Designing an antibody Fv against a Limosilactobacillus DUF1797 protein

This largely helical site on a DUF1797 family protein from Limosilactobacillus mixes hydrophobic side chains with acidic ones. A binder has to cover the nonpolar surface without stripping water from carboxylates it cannot pair. All structures and binding outcomes here come from evaluating computer-modelled interfaces, and none is measured.

Target: MKESELLVIIRRLIAMQNNDSRDRQKRTFKKFGIPLCDVTYIHSREEFIFVRYRPYERFRFDDIDLVAIEVFNCLYDLENTF

Starting Fv: VH: QVQLQESGPGLVKPSETLSLTCTVSGFSVSSGVWHWVRQAPGKGLEWLGVIYHRGRTYYNTPFTSRLTISVDTSKNQFSLKLSSVTAADTAVYYCARSSLFALAHWGQGTLVTVSS VL: EIVLTQSPDFQSVTPKEKVTITCRASQSPNTVDHWYQQKPDQSPKLLIKHASELESGIPSRFSGSGSGTDFTLTINSLEAEDAATYYCQQMGVSSSTFGQGTKLEIK

Folding the sequences together gives this model.
């Protein structure tokens, strides 16, 4: 049984927080093979950097929920994506 | 250590607007995801709506025409306004913060009675 | 417009028994599932998040399982303090629904 897409995003972000092998952990999120955003977690600052590619936006978050919402909206926008 | 405290009038007259404020301590209201939930006496929990960091709100369908959730960053508060109330809106109102999309932090709740 | 139906609505149980509460969603939306405990005159307390993850500070006799439309809360070896009402919840980005609740009483 597949987990919800929202839960998959949440678990990917938690895994970045838990992987302290390097100070910075980066993950690119794609839909249909097209990169749409990336997230970088910086362990030394306990911060996420979110970058949306279209339109270009860059935000810093210290709350994982806000990052998850931005990733979800970027991949599964409830409004027009195009 | 997030703490939430609801405040507002305990009695509201029918047809008027119910207005509540949640004061947030230990966390910036501008950085969180904030919810309102209510519970009529002897009944179950009813989710009312959410406000996100960019000000986007989503409301439970029965309330879309009557409910407004807003943030006041200068006071570190978020609020609820429910217009045109009836006796059916009598409930304990809770403010809450989600964490990993679960409601991990709740206020103590405040009873609002709608009565003539 | 998702409906969560819990079963049972009410159960009177003897201490140390195993209790199972189910939650069925009318459809499988893009949401996550949680369980809450509420005692009289108290705020709800998060027990289980993301279907199966025990919240910090919650006793290990509580567990959750399920995916899709069917979710289960289990209490192994019920304690007297577990007398409460239990709610399941689905939480999405733009919507949320609670189940109608399950009241447990201790004999």
């Amino acid at each position: 049984m597949k987990e919800s897409e929202l839960l998959v995003i949440i678990r990917r972000l938690i895994a970045m927080q838990n992987n302290d092998s390097r100070d910075r952990q980066k993950r690119t999120f794609k839909k249909f093979g097209i990169p749409l955003c990336d997230v970088t977690y910086i362990h030394s600052r306990e911060e996420f950097i979110f970058v949306r590619y279209r339109p270009y936006e860059r935000f810093r978050f210290d709350d994982i929920d806000l990052v998850a919402i931005e990733v979800f909206n970027c991949l599964y926008d409830l409004e027009n994506t195009f | 250590q997030v703490q939430l405290q609801e405040s507002g009038p305990g009695l509201v007259k029918p047809s008027e607007t119910l207005s509540l404020t949640c004061t947030v301590s230990g966390f910036s209201v501008s950085s969180g995801v904030w919810h309102w939930v209510r519970q009529a006496p002897g009944k179950g929990l009813e989710w009312l709506g959410v406000i996100y960091h960019r000000g986007r709100t989503y409301y439970n369908t029965p309330f879309t025409s009557r409910l407004t959730i807003s943030v006041d960053t200068s006071k570190n508060q978020f609020s609820l306004k429910l217009s045109s109330v009836t006796a059916a809106d009598t409930a304990v109102y809770y403010c809450a913060r989600s964490s990993l999309f679960a409601l991990a932090h709740w206020g103590q709740g405040t009873l609002v009675t709608v009565s003539s | 417009e998702i409906v969560l139906t819990q079963s049972p609505d009410f159960q009177s149980v003897t201490p140390k028994e195993k209790v199972t509460i189910t939650c069925r969603a009318s459809q499988s939306p893009n949401t996550v599932d949680h369980w809450y405990q509420q005692k009289p005159d108290q705020s709800p307390k998060l027990l289980i998040k993301h279907a199966s993850e025990l919240e910090s500070g919650i006793p290990s006799r509580f567990s959750g399982s399920g995916s899709g439309t069917d979710f289960t809360l289990t209490i192994n070896s019920l304690e007297a303090e577990d007398a409460a009402t239990y709610y399941c919840q689905q939480m999405g980005v733009s919507s949320s629904t609670f189940g109608q609740g399950t009241k447990l009483e201790i004999k």

Numbering runs sequentially along each chain. Binder residues carry VH or VL, and all others belong to the target. The baseline is the best design so far, initially the starting Fv.

Step 1 puts phenylalanine in place of both VH Gly32, which grazes Asp63 and Leu66, and VL Val32, which rests on Leu7. Relative to the baseline, the pair is predicted to bind about the same and is not kept. The VH ring meets Asp63, and the VL ring Glu3 and Leu7. However, the pose shifts and VH Arg97 loses its salt bridge to Asp63, perhaps cancelling any gain.

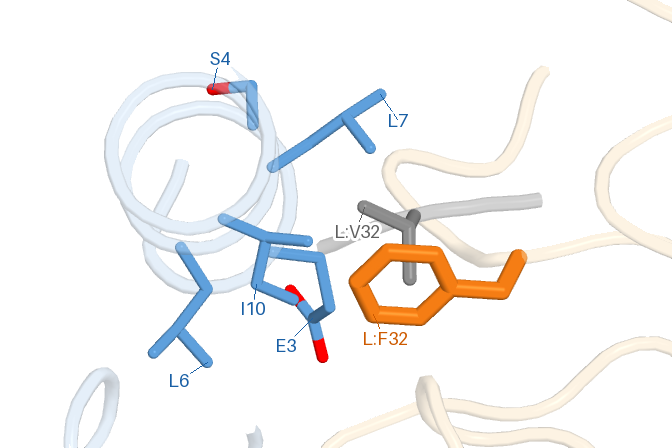
Phenylalanine (orange) in place of VL Val32 (gray), with target residues including Glu3 and Leu7 in blue. The close-ups each come from a single predicted structure, whose polar contacts are dashed; the text goes by what most predictions agree on, which may be fewer bonds.

Step 2 tries leucine in place of VL Asn30, which hydrogen-bonds to Glu5 and the Glu5 and Leu6 backbone and touches Phe72. Affinity is expected to stay level, so asparagine remains. Leucine only packs against Glu5, but a new contact between VL Val32 and Leu6 may compensate.

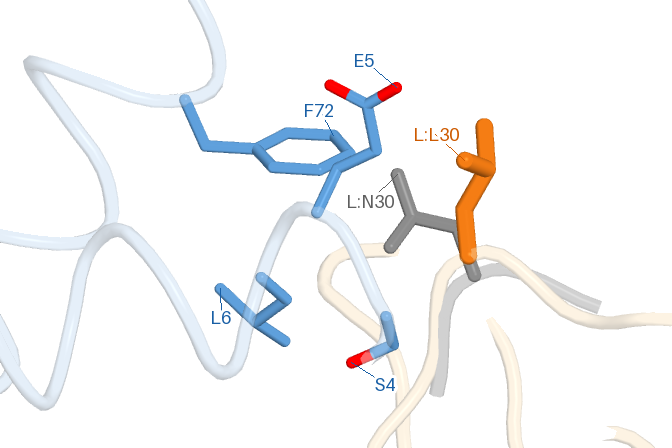
Leucine in place of VL Asn30, with Glu5, Leu6 and Phe72.

Step 3 puts methionine in place of VL His50, which lies against Leu7, and lysine in place of VL Val93, which touches Leu6 and Phe72. The variant is modelled as neither stronger nor weaker and is set aside. Methionine adds Ile14, while lysine lies along Ile69 and Phe72, hydrogen-bonds to Asn73 and pairs with Asp77. The cost of ordering these flexible side chains may offset their contacts.

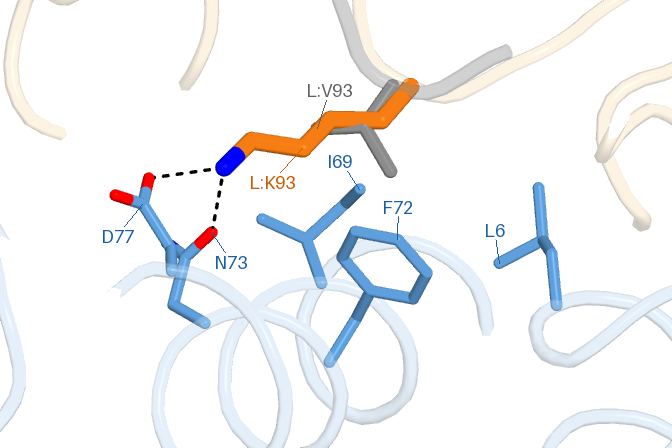
Lysine in place of VL Val93, with Phe72, Asn73 and Asp77.

Step 4 combines leucine in place of VH Phe27, which skims Asp63, with aspartate in place of VH Ser99, whose backbone bonds to Asp65. Predicted binding is about the same, and the baseline stands. Leucine makes no lasting contact, and aspartate brings a like charge near Asp65. New packing on Ile10 by VH Leu100 and VL His50 may balance the repulsion.

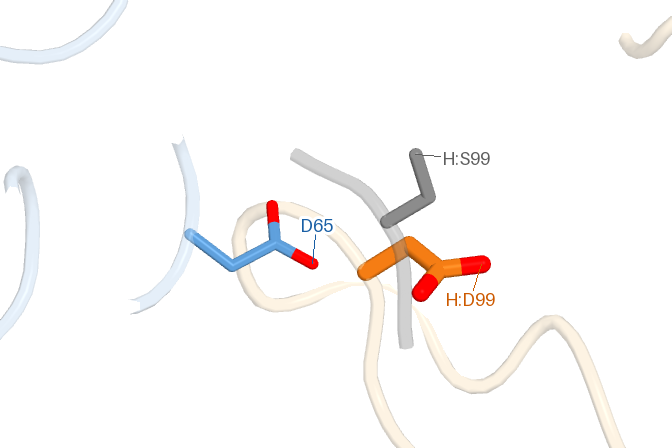
Aspartate in place of VH Ser99, with Asp65.

Step 5 puts asparagine in place of VH Ser31, at the fringe of Asp62, Asp63 and Leu66, and tyrosine in place of VH Leu100, which contacts Ile14 and Ile64 and bonds to Asp65 through its backbone. The binder shows a predicted gain in affinity and becomes the baseline. Asparagine stays peripheral, while tyrosine keeps leucine's contacts and adds a hydrogen bond to Gln17. VH Ser98 and the VH Phe101 backbone also gain bonds to Asp65, suggesting a better-seated CDR-H3, though neither edit is isolated here.

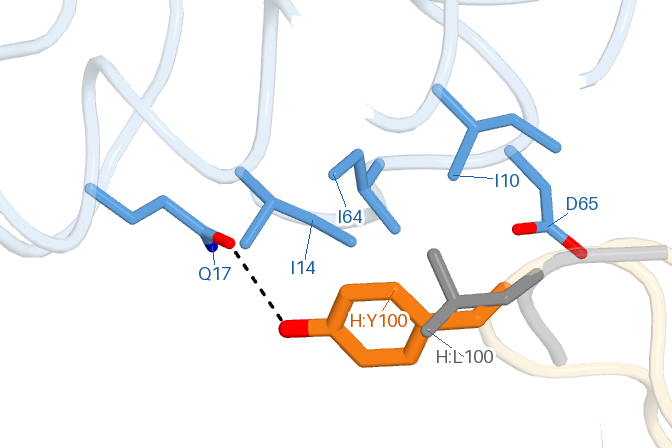
Tyrosine in place of VH Leu100, with Ile14, Gln17 and Ile64.

Step 6 tries valine in place of VL Thr31, whose backbone bonds to Ser4. The variant is computed to be neither stronger nor weaker, so threonine stays. Valine has no stable contact, which suggests that the bond contributes little.

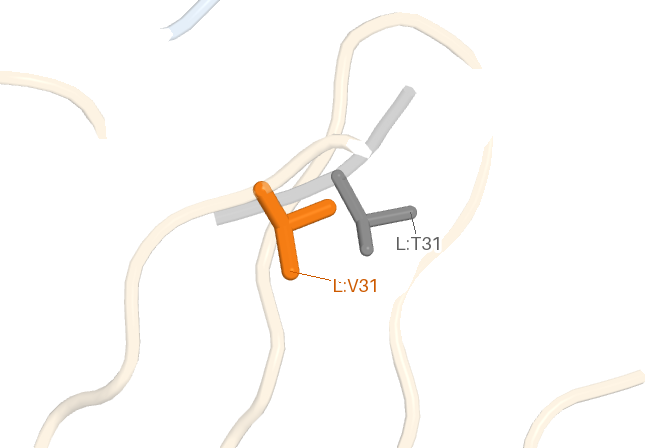
Valine in place of VL Thr31, with no target residue near enough to draw.

Step 7 puts valine in place of VH Tyr100, the partner of Ile14, Gln17 and Ile64. It is predicted to bind worse than the baseline and is dropped. Valine keeps the backbone bond to Asp65 but packs only against Ile10, apparently too short to reach tyrosine's partners.

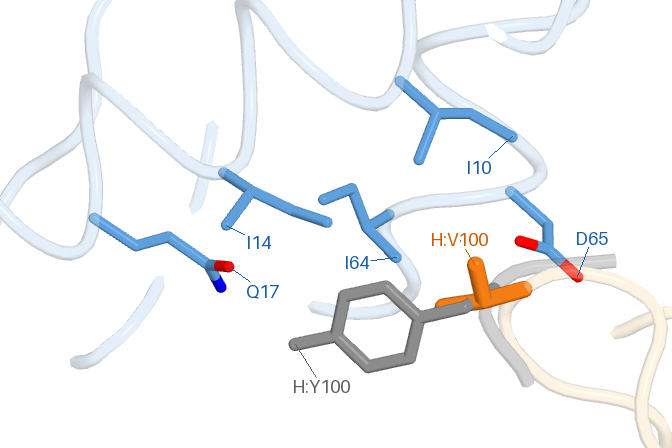
Valine in place of VH Tyr100, with Ile10, Ile14 and Ile64.

Step 8 pairs lysine in place of VH Asn31, loosely near Asp62, Asp63 and Leu66, with leucine in place of VL Gly92, which grazes Leu6. A loss in affinity is predicted, and neither is kept. Lysine forms a salt bridge with Asp62, while leucine still hardly reaches Leu6. These contacts do not explain the loss.

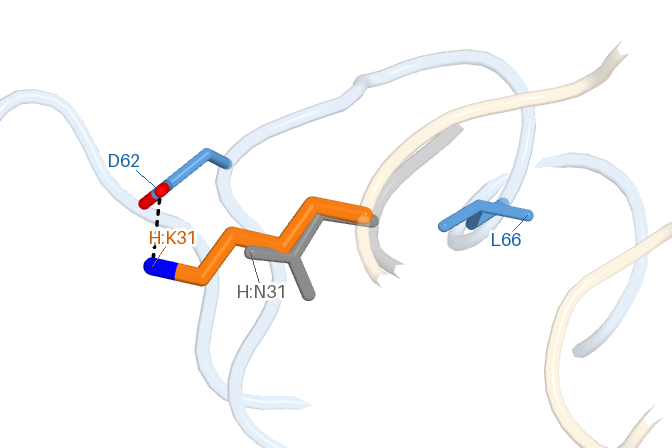
Lysine in place of VH Asn31, with Asp62 and Leu66.

Step 9 puts tyrosine in place of the same peripheral VH Asn31 and threonine in place of VL Val32, which rests on Leu7. The variant is modelled as a far weaker binder and is dropped. Tyrosine stays marginal, while threonine lies against Leu6 and Leu7. A hydroxyl among leucines may be costly, but either edit could be responsible.

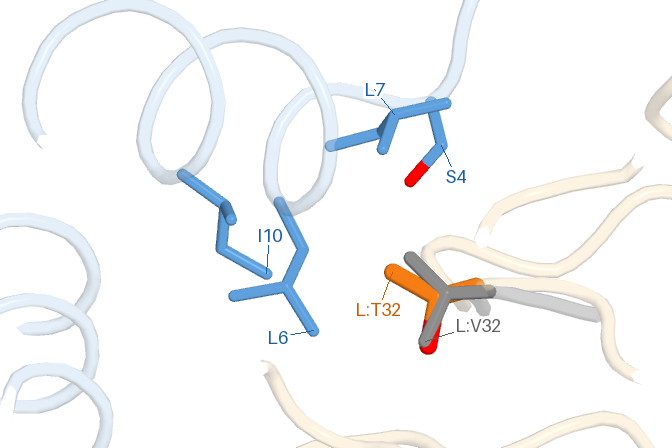
Threonine in place of VL Val32, with Leu6 and Leu7.

Step 10 puts asparagine in place of VH His53, which contacts Phe61 and Leu66 and hydrogen-bonds to Glu70, and threonine in place of VH Ser98, which bonds to Asp65. The pair is predicted to bind better and becomes the baseline. Asparagine retains only Leu66, and threonine keeps the Asp65 bond. VH Arg54 loses its Glu57 salt bridge but escapes the like charge of Arg52, and VH Tyr100 loses its Gln17 bond. Reduced repulsion or a stiffer loop might help, but the contacts give no clear explanation.

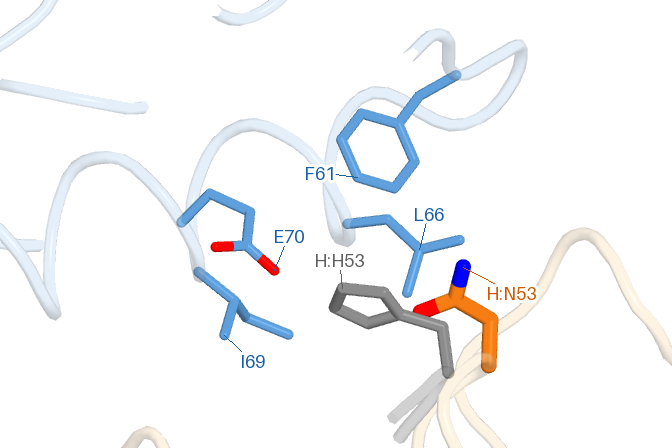
Asparagine in place of VH His53, with Phe61, Leu66 and Glu70.

Step 11 tries lysine in place of VH Arg54, which lies on Phe59 and pairs with Glu70, and isoleucine in place of VH Thr98, bonded to Asp65. Affinity is expected to fall, so the baseline stands. Lysine preserves both contacts, whereas isoleucine touches Asp65 without a hydrogen bond. Covering that carboxylate with hydrocarbon is a plausible cause, though lysine may contribute.

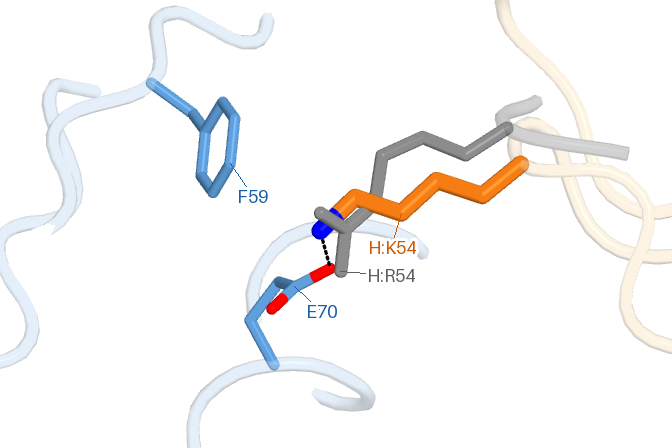
Lysine in place of VH Arg54, with Phe59 and Glu70.

Step 12 puts glycine in place of VL Val93, now nestled against Leu6, Ile69 and Phe72. The variant is the weaker binder in the prediction, so valine stays. Glycine only brushes Glu3, Leu6 and Phe82, probably leaving the hydrophobic patch poorly covered.

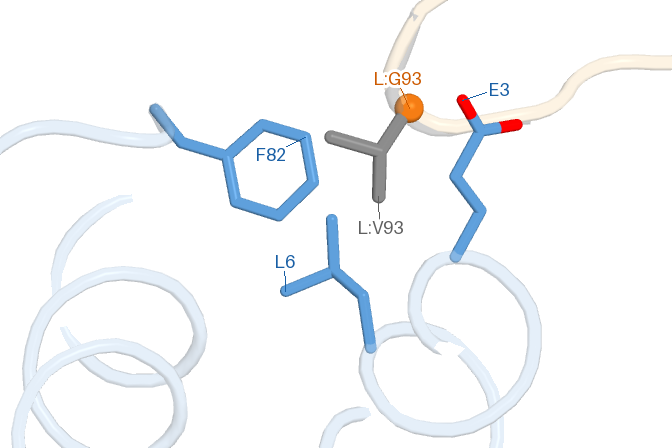
Glycine in place of VL Val93, with Glu3, Leu6 and Phe82, and the old binder overlaid on the new pose.

Step 13 tries serine in place of VL Gly92, at the edge of Leu6. It is predicted to bind about the same and is not kept. Serine is just as marginal, so its hydroxyl seems to find no use.

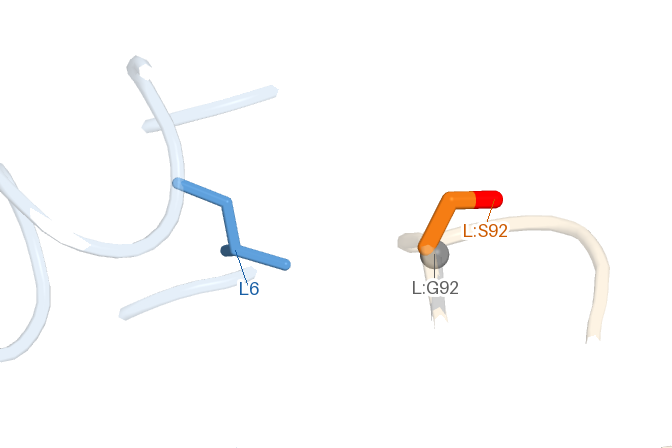
Serine in place of VL Gly92, with Leu6.

Step 14 puts leucine in place of VL Val32, on Leu7, and phenylalanine in place of VL Asp33, which has no stable contact. Computed affinity is on a par with the baseline, which stands. Leucine covers Leu6 and Leu7, while phenylalanine finds no partner. VL Asn30 and VL Thr31 lose bonds to Glu5 and Ser4 respectively, possibly offsetting the added packing.

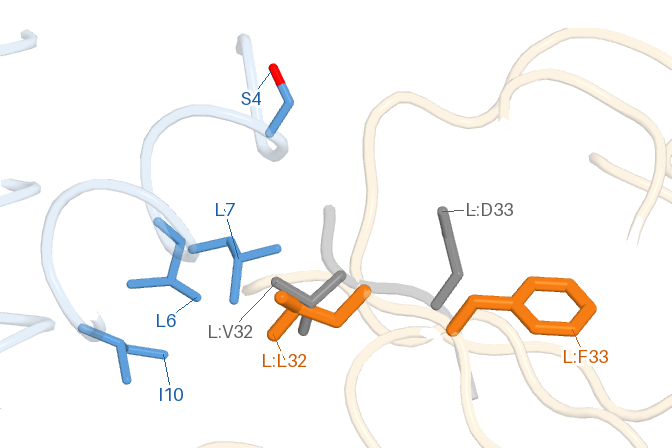
Leucine in place of VL Val32 and phenylalanine in place of VL Asp33, with Leu6 and Leu7.

Step 15 combines isoleucine in place of VH Val33, which touches Leu66, with valine in place of VH Arg54, the partner of Phe59 and Glu70. The variant is modelled as weaker and is dropped. Isoleucine contacts Asp65 as well as Leu66, but valine loses touch with the target. The missing salt bridge and packing are a likely cause, although the edits are not separated.

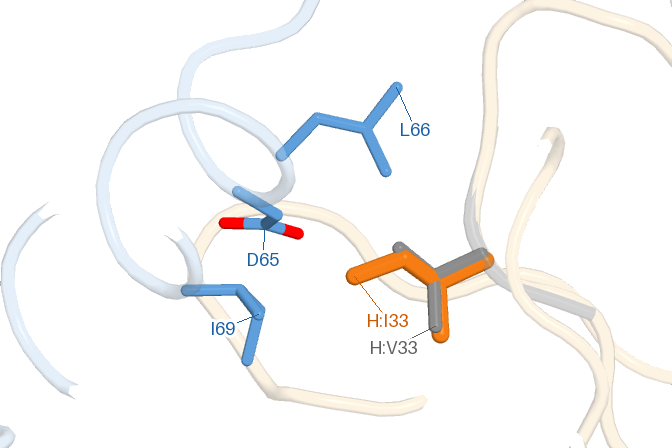
Isoleucine in place of VH Val33, with Asp65 and Leu66.

Step 16 puts lysine in place of VH Phe27, which skims Asp63. Predicted binding is about the same, and phenylalanine stays. Lysine pairs with Asp62, but water probably weakens a salt bridge at the rim.

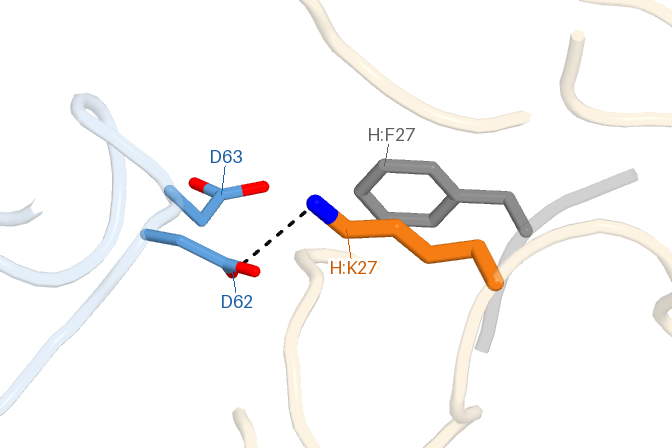
Lysine in place of VH Phe27, with Asp62 and Asp63.

Step 17 puts histidine in place of VH Ser99, now only grazing Asp65, and lysine in place of VH Phe101, which packs against Leu6, Ile10 and Asp65 and bonds to the last through its backbone. A large loss in affinity is predicted, and both are dropped. The variant cannot be placed reliably on the target, so its contacts are unknown. A charge among nonpolar side chains, crowding by histidine, or both could be responsible.

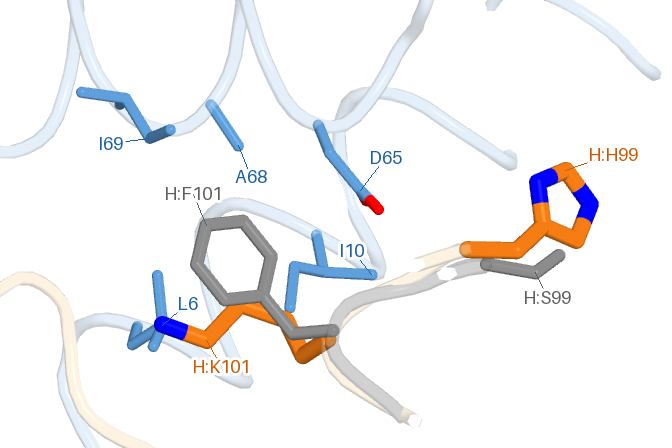
Histidine in place of VH Ser99 and lysine in place of VH Phe101, overlaid on the baseline pose with Leu6, Ile10 and Asp65.

Step 18 tries leucine in place of VH Phe101, on that same surface of Leu6, Ile10 and Asp65. The variant is predicted to be the stronger binder and becomes the baseline. Leucine keeps these contacts and the backbone bond, and VL His50 now reaches Ile10. The smaller side chain may let the surfaces fit more closely.

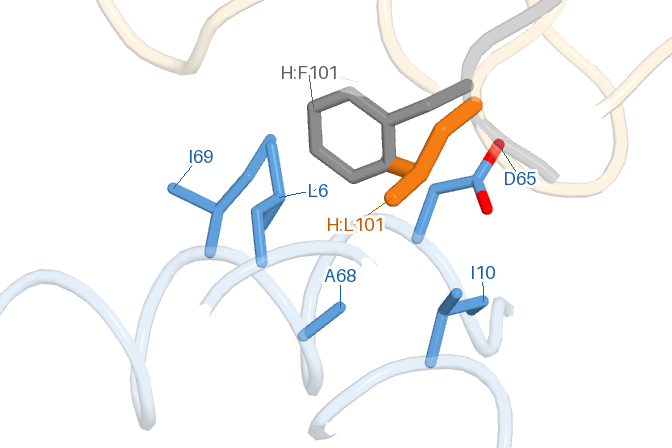
Leucine in place of VH Phe101, with Leu6, Ile10 and Asp65.

This last design is the best overall, carrying VH Asn31, VH Asn53, VH Thr98, VH Tyr100 and VH Leu101 with VL unchanged. It is predicted to bind far better than the start, and its interface is modelled with confidence.

Final Fv: VH: QVQLQESGPGLVKPSETLSLTCTVSGFSVSNGVWHWVRQAPGKGLEWLGVIYNRGRTYYNTPFTSRLTISVDTSKNQFSLKLSSVTAADTAVYYCARTSYLALAHWGQGTLVTVSS VL: EIVLTQSPDFQSVTPKEKVTITCRASQSPNTVDHWYQQKPDQSPKLLIKHASELESGIPSRFSGSGSGTDFTLTINSLEAEDAATYYCQQMGVSSSTFGQGTKLEIK

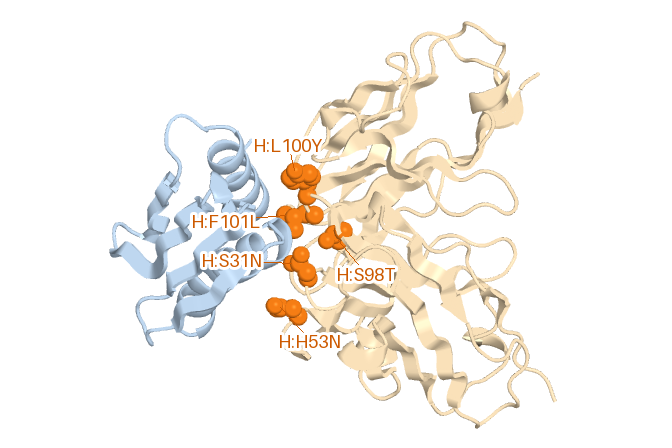
The final complex, with the target pale blue, the binder pale orange and the changed side chains as orange spheres.

The predictions favor a CDR-H3 that covers hydrophobic surface while hydrogen-bonding to Asp65. That means a small hydroxyl side chain like VH Thr98, a long one like VH Tyr100 to reach Ile14 and Ile64, and a medium aliphatic one like VH Leu101 against Leu6 and Ile10. Around this core, VH Arg54 pairs with Glu70, VH Arg97 with Asp63 and VL Glu53 with Arg11, while VH Val33, VH Tyr52 and VH Asn53 cover Leu66. In VL, the predictions favor a nonpolar residue at position 32 and enough hydrocarbon at 93 to reach Ile69 and Phe72.

They disfavor shrinking VH Tyr100 to valine or VL Val93 to glycine. Paired edits also warn, less certainly, against lysine at VH 101, histidine at VH 99, isoleucine at VH 98, replacing VH Arg54, bulk at VH 31 and a hydroxyl at VL 32. Variants with extra salt bridges to Asp62 or Asp77 show no predicted gain.